The binder covers a helical surface of the ATP synthase delta subunit from Flavobacterium, where nonpolar side chains lie among charged and small polar ones. It is an antibody Fv with two chains, VH and VL. Every structure and binding effect described here is computed rather than measured.

Target sequence: MSGTRATIRYAKAFLDLAISAGNEPEVYKDMALISSTINSNEELSSFIQNPTISVSLKQSALTEVFASATGLTKSLFRLLFENKRFEILADIVSQYVLMSDENNGFQVVTVTTAIAMDAVLEAKVSDKIKEFSDKKITIVNTIDPAIIGGFILRIGDKEYNASVANRLQVLKRELSN

Starting design: VH: EVQLVESGGGLVKPGGSLKLSCAASGFTFSNFWMSWVRQTPEKRLEWVATINKNGGSTSYPDSVKGRFTISRDNAKNTLYLQMSSLRSEDTAMYYCARGGSLFAYWGQGTLVTVSS VL: DIEMTQSHKFMSTSVGDRVSITCKASQDIEFLVAWYQQKPGQSPKLLLYSMLRFLTGVPDRFTGSGSGTDFTFTISSVNAEDLAVYYCQQADDKPPTFGGGTKVEIK

The two are predicted to dock like this:
């Protein structure tokens, strides 16, 4: 059985608690910060994933790294310590943010890029998204080198394909006729 | 403090209709999901309806779907439950609750009796 | 729907005793269980969810344990004020569903 089901159950438990306590915005900030920090720091990610590192040390380190986090967020680290499941922490916090955004009516936008987005590409993507939606946006970036360059946006049922691969296919078709 | 005050309960005949209200105070009402939960004469607790923050999404169990409608007026800080086609098994204490699937704050309840 | 079963409707105890209330889910809900206390003439009060105490006012003597389908709510040393009906509730899947309740009484 995959960790995806456990990830959803942890995220749901903490979202339910945050909503009930009325501190969902503060917990959201914590979860988003944890997610971005793990995703941008390979040393931290490797530390969390390393099975030879004790769960006690993982709890202590994460509590120190995120010392300013809410008590509810720190209870997540304690629960993962008790269940010995720190390896799914990144997935839990990402799922929490997604569930919270969906509950608040945010528009989820999928962006496919050939490589990780830099600041220039992020600006172009953000500008293009504003043409389709005036809602607050949650971006899910997927990397697919097969598109060669540019990006593909998917917003609900709509797709905007500004990839290099697409432009080459269009050019190929035009030249064949 | 958080206060939820239900009203609108009473005696009604089978097939009848009734609209419950819940006045909310002590918190920013529009920031929270709200629910109705009922307690039968046998003291069993049953979830009845949930509505999201802006009223755009609602949900119900099969036992009341199509007969009950949850709604809210965020300008008046009030939650509603419109009940129709009432049956004897709908007899219960109806509680207004803050939350979607985890109910931390409850009102005192309003009694609905469905009887000939 | 996920059924939640509390096999004992009543439990007799004495002040100072340890009491344990059981709850069984009809399918694996991992740890997504809540416990409520309802004193006579009052509405239910949330005590625990996923073995975590609700953040304000819940005494340390209340604990939850279990995973999968079998869950236990424990009062480590019963006080007179703990005489109530206790309900479990699953929050894993819709609809949220409650156990039938267990009344704790002093003999």
């Amino acid at each position: 059985m995959s960790g995806t089901r456990a990830t959803i159950r942890y995220a749901k438990a903490f979202l339910d608690l945050a909503i009930s306590a009325g501190n969902e915005p503060e917990v959201y900030k914590d979860m988003a910060l944890i997610s971005s920090t793990i995703n941008s720091n390979e040393e931290l990610s490797s530390f969390i994933q390393n099975p030879t590192i004790s769960v006690s040390l993982k709890q202590s380190a994460l509590t120190e790294v995120f010392a300013s986090a809410t008590g509810l967020t720190k209870s997540l680290f304690r629960l993962l310590f008790e269940n010995k499941r720190f390896e799914i922490l990144a997935d839990i916090v990402s799922q929490y943010v997604l569930m919270s955004d969906e509950n608040n009516g945010f528009q989820v936008v999928t962006v496919t890029t050939a490589i990780a987005m830099d600041a220039v590409l992020e600006a172009k993507v953000s500008d293009k998204i504003k043409e389709f939606s005036d809602k607050k946006i949650t971006i899910v970036n997927t990397i697919d080198p097969a598109i060669i360059g540019g990006f593909i946006l998917r917003i609900g049922d709509k797709e905007y394909n500004a990839s290099v691969a697409n432009r080459l296919q269009v050019l190929k078709r035009e030249l064949s006729n | 403090e958080v206060q939820l005050v239900e009203s609108g309960g009473g005696l009604v005949k089978p097939g009848g209709s009734l609209k419950l209200s819940c006045a909310a105070s002590g918190f920013t009402f529009s920031n929270f999901w709200m629910s109705w939960v009922r307690q039968t004469p046998e003291k069993r607790l049953e979830w009845v309806a949930t509505i999201n923050k802006n009223g755009g999404s609602t949900s119900y169990p099969d036992s009341v779907k199509g007969r009950f409608t949850i709604s809210r007026d965020n300008a008046k800080n009030t939650l509603y439950l419109q009940m129709s086609s009432l049956r004897s098994e709908d007899t219960a204490m109806y509680y207004c609750a803050r939350g979607g699937s985890l109910f931390a704050y409850w009102g005192q309840g309003t009694l609905v009796t469905v009887s000939s | 729907d996920i059924e939640m079963t509390q096999s004992h409707k009543f439990m007799s105890t004495s002040v100072g005793d340890r009491v344990s209330i059981t709850c069984k889910a009809s399918q694996d809900i991992e740890f997504l269980v809540a416990w409520y206390q309802q004193k006579p003439g009052q509405s239910p009060k949330l005590l625990l969810y996923s073995m975590l105490r609700f953040l304000t006012g819940v005494p340390d003597r209340f604990t939850g344990s279990g995973s999968g389908t079998d869950f236990t709510f424990t009062i480590s040393s019963v006080n007179a004020e703990d005489l109530a009906v206790y309900y479990c509730q699953q929050a894993d899947d819709k609809p949220p569903t409650f156990g039938g309740g267990t009344k704790v009484e002093i003999k």

Residues are numbered sequentially along each chain, not by an antibody convention. Each round makes one or two substitutions in the working design, the best so far, which is initially the starting design.

## Round 1: VH Y105→W and VL I29→F

VH Y105 in CDR-H3 grazes target S20, and VL I29 in CDR-L1 grazes target R9. With both substitutions, the predicted bond with the target is weaker than in the working design. No reliable pose emerges. The larger rings may crowd their loops, but neither can be blamed alone.

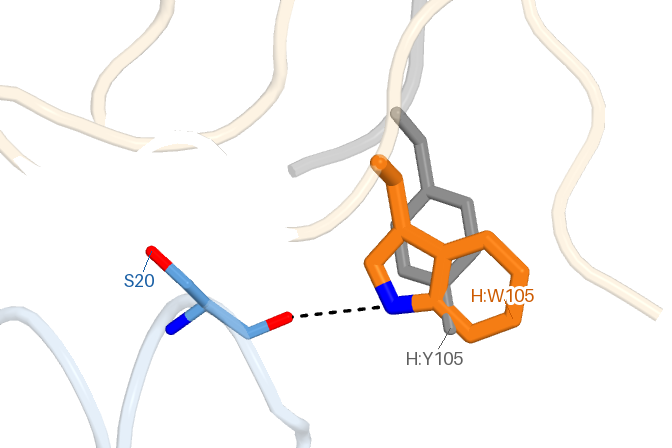
VH Y105→W beside target S20, with the old side chain gray, the new one orange and the target blue. These views use one predicted model apiece and draw its polar contacts as dashes; a bond that most other predictions lack is treated as absent in the text.

## Round 2: VH A104→V

VH A104 in CDR-H3 only just reaches target S20. The A104→V substitution is roughly neutral for predicted affinity, so alanine stays. Valine rests against S20, but extra nonpolar contact with a small polar residue probably earns little.

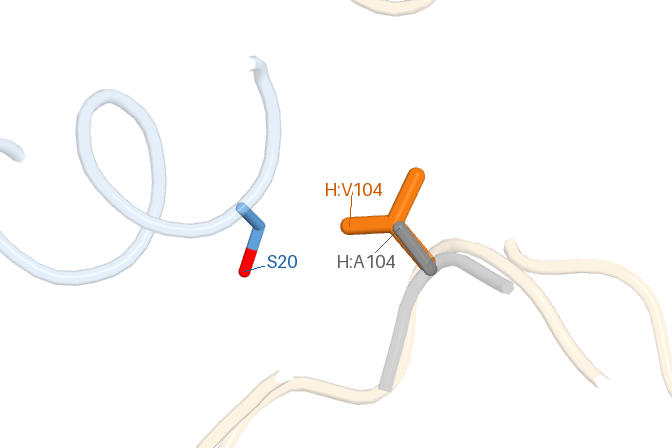
VH A104→V beside target S20.

## Round 3: VL L32→P

VL L32 in CDR-L1 lies against target R9 and A13. Judged against the working design, the L32→P variant's predicted hold is far looser. It cannot be placed on the target with confidence. Proline lacks leucine's reach and constrains the backbone, so it may spoil both packing and loop shape.

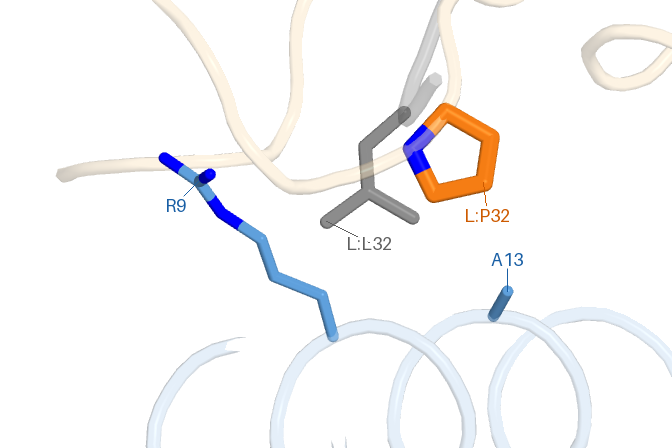
VL L32→P, laid onto the earlier design's pose, with target R9 and A13.

## Round 4: VL D28→I

VL D28 in CDR-L1 forms a salt bridge and a backbone hydrogen bond with target R9. For D28→I, the prediction is weakened binding. No dependable pose is found, but a nonpolar side chain plausibly suits the neighborhood of this arginine less well than an acidic one.

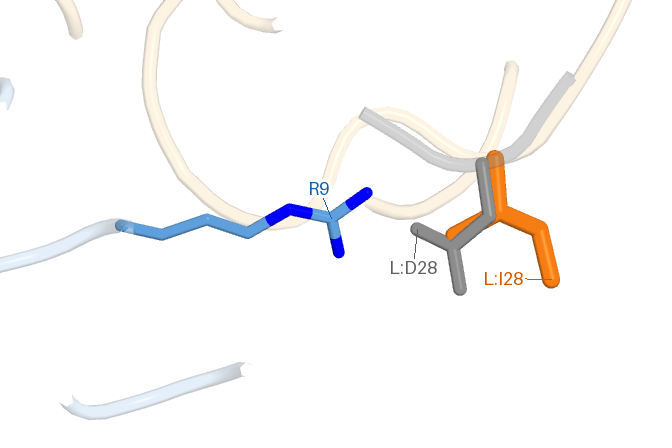
VL D28→I beside target R9.

## Round 5: VL L32→A and VL A91→G

VL L32 contacts target R9 and A13, while VL A91 in CDR-L3 hydrogen-bonds through its backbone to target K12. After both are shortened, the binder is expected to bind more loosely. The pose is uncertain. Lost leucine packing, a more flexible CDR-L3 or both could be responsible.

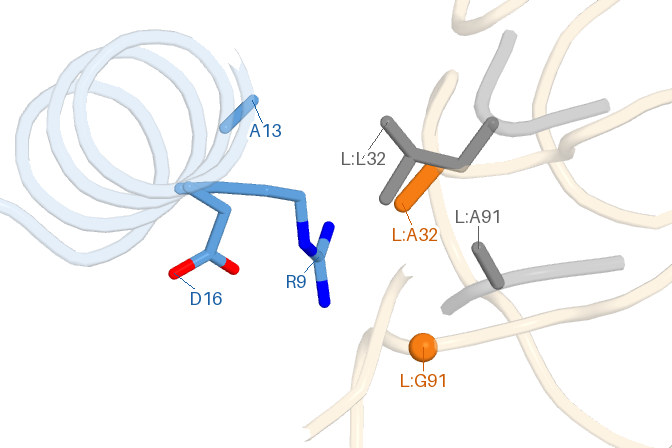
VL L32→A and VL A91→G with target R9, A13 and D16.

## Round 6: VL R53→P and VL A91→T

VL R53 in CDR-L2 has no lasting target contact, and VL A91 has its backbone hydrogen bond to target K12. In the double variant, the predicted bond with the target is stronger, and both substitutions enter the working design.

VL T91 keeps the hydrogen bond, and VL P53 makes no consistent contact, so the contacts do not explain the gain. Either residue might steady its loop.

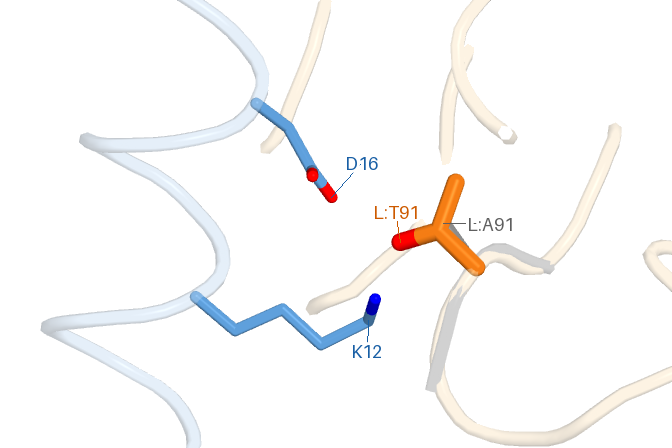
VL A91→T with target K12 and D16.

## Round 7: VH Y105→D and VL S50→N

VH Y105 brushes target S20, and VL S50 in CDR-L2 brushes target A13 and L79. Together the substitutions are about neutral for predicted affinity and are not kept.

Neither new residue holds a target contact. Elsewhere, hydrogen bonds form from VH N52 to the backbone of target N103 and from VH S101 to target D16. Meanwhile, VH R98 loses its bond to the backbone of target S20, and VL L52 leaves target S75. These changes may offset one another.

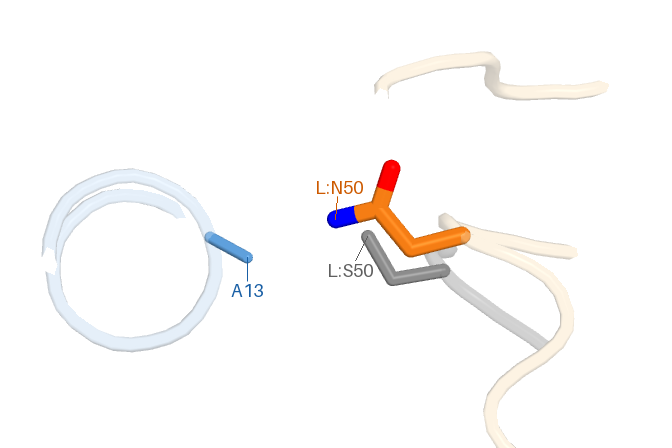
VL S50→N beside target A13.

## Round 8: VL E30→G

VL E30 in CDR-L1 lies along target R9 and forms a salt bridge with it. Compared with the working design, the E30→G variant has a firmer predicted hold, and it is carried forward.

Glycine only skims R9, so direct contact does not account for the result. It may let the loop relax, while VL D28 and D92 still offer negative charge to the arginine. A salt bridge in a model is not necessarily a net benefit.

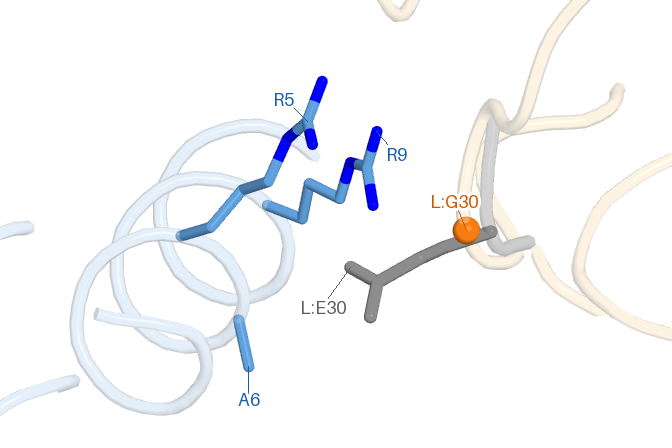
VL E30→G with target R5, A6 and R9.

## Round 9: VL F31→Y and VL M51→L

VL F31 in CDR-L1 sits against target R9 and Y10, and VL M51 in CDR-L2 just reaches target L79. For this pair, computed binding is weakened relative to the working design.

VL Y31 retains only the packing with Y10, VL L51 meets target A13 and L79, and VH A104 loses a contact it now makes with target S20. The added hydroxyl or the branched leucine may fit poorly, but their effects cannot be separated.

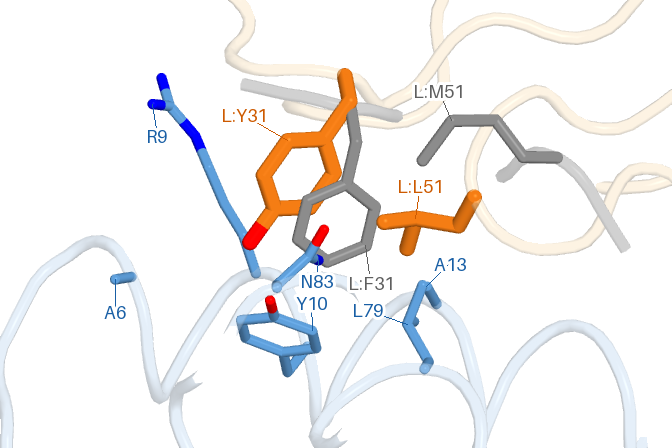
VL F31→Y and VL M51→L with target residues including R9, Y10, A13 and L79.

## Round 10: VL F31→I

VL F31, still against target R9 and Y10, now changes alone. After F31→I, the binder is predicted to bind far more tightly, and this variant becomes the working design.

Isoleucine keeps the contact with Y10 and gives up R9. In the other chain, VH F32 gains packing against target I19, and VH S101 gains a hydrogen bond to target K12. A smaller nonpolar side chain may allow the whole Fv to seat better.

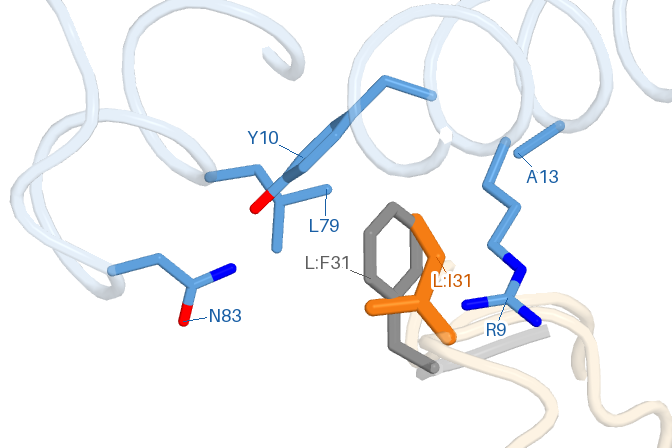
VL F31→I with target R9, Y10, A13, L79 and N83.

## Round 11: VL G30→E and VL Y49→W

VL G30 skims target R9. The framework residue VL Y49 lies across target A13, D16 and L17 and hydrogen-bonds to D16. In the variant with both substitutions, the predicted bond with the target is far weaker.

No trustworthy pose results. Restoring glutamate reverses an earlier gain, and tryptophan may be too bulky for the tyrosine's site, but the share of each is unknown.

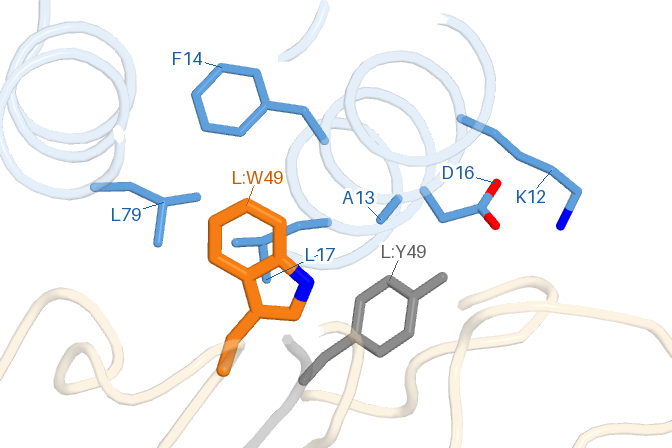
VL Y49→W with target residues including A13, D16 and L17.

## Round 12: VL Y49→F

This substitution removes only the hydroxyl of VL Y49, the residue hydrogen-bonded to target D16. It sharply reduces predicted affinity.

The ring still meets target A13 and L17 but loses both bond and packing with D16. Although VL T91 picks up a backbone hydrogen bond to target K12, the VH contacts gained in round 10 disappear. The hydroxyl probably helps position the wider interface.

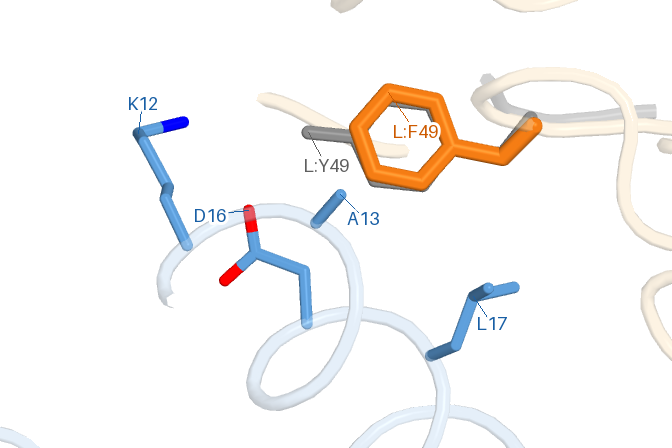
VL Y49→F with target K12, A13, D16 and L17.

## Round 13: VL P96→W

VL P96 in CDR-L3 makes no persistent target contact. Judged against the working design, the P96→W variant's predicted hold is neither appreciably firmer nor looser, and proline stays. Tryptophan also makes no contact, apparently lying too far from the target.

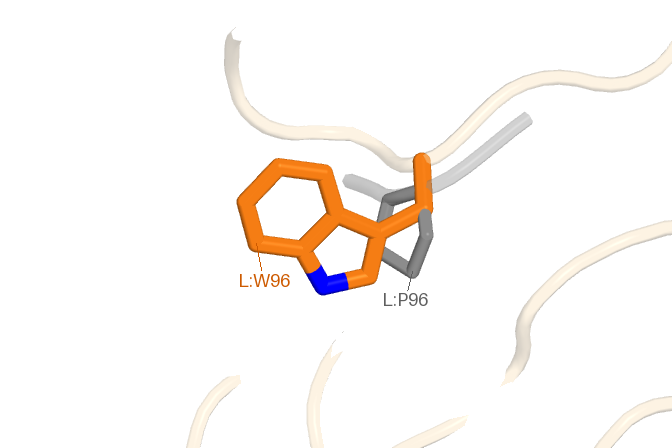
VL P96→W, with no target residue close enough to be drawn.

## Round 14: VL L32→Y and VL L52→I

VL L32 rests on target R9, K12 and A13, and VL L52 in CDR-L2 on target F14, L17 and S75. For this pair, the prediction is greatly weakened binding.

VL Y32 keeps the same partners, VL I52 trades target S75 for L79, and the pose shifts. New contacts join VH R98 to the backbone of target A21, VL I31 to target R9 and VL P53 to target S75. However, VH F32, K53 and S101 let go of target I19, N104 and K12, respectively. Either altered shape may push the Fv into a poorer fit.

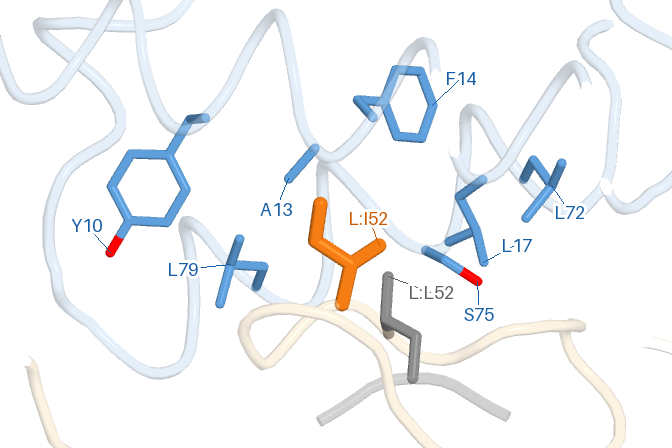
VL L52→I with target residues including F14, L17, S75 and L79.

## Round 15: VL D28→E

VL D28 still has its salt bridge and backbone hydrogen bond to target R9. After D28→E, the binder is expected to bind much as before, and aspartate stays. Glutamate keeps only the backbone bond. Together with round 4, this suggests that polarity or charge here matters more than the specific salt bridge.

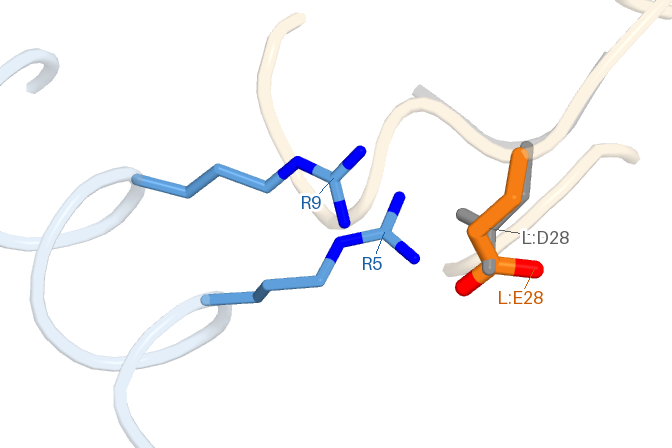
VL D28→E with target R5 and R9.

## The resulting design

The best design is that of round 10, carrying VL E30→G, F31→I, R53→P and A91→T. Its predicted binding is far better than the starting design's, and its interface is modelled with confidence.

Final design: VH: EVQLVESGGGLVKPGGSLKLSCAASGFTFSNFWMSWVRQTPEKRLEWVATINKNGGSTSYPDSVKGRFTISRDNAKNTLYLQMSSLRSEDTAMYYCARGGSLFAYWGQGTLVTVSS VL: DIEMTQSHKFMSTSVGDRVSITCKASQDIGILVAWYQQKPGQSPKLLLYSMLPFLTGVPDRFTGSGSGTDFTFTISSVNAEDLAVYYCQQTDDKPPTFGGGTKVEIK

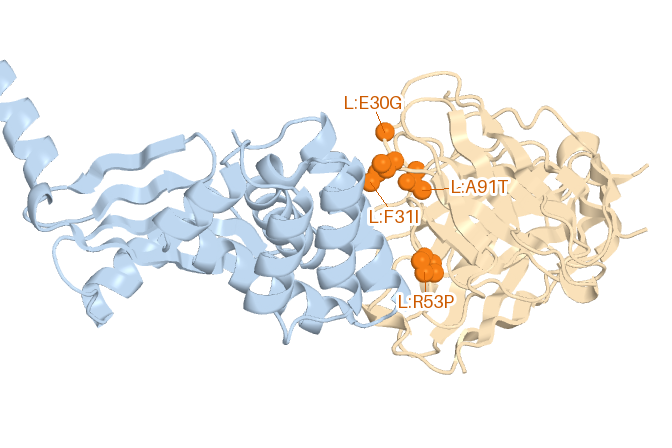
The final complex, with the target pale blue, the binder pale orange and the side chains that differ from the start as orange spheres.

On this target, the predictions favor tyrosine at VL 49, with its ring against target A13 and L17 and its hydroxyl bonded to D16. They favor medium-sized aliphatic residues nearby: VL I31 on target Y10, VL L32 on target R9, K12 and A13, and VL L52, never varied alone, on target F14, L17 and S75. Near target R9, they prefer an acid at VL 28 but glycine over glutamate at VL 30. VL P53 and T91 are supported only as a pair. VL D92 and VH F32, K53, R98 and S101 are among the other modelled contacts, though their preferences are untested.

The predictions argue against removing the VL Y49 hydroxyl, placing proline at VL 32 or placing isoleucine at VL 28. Added bulk at marginal positions such as VH 104 and VL 96 brings no predicted gain.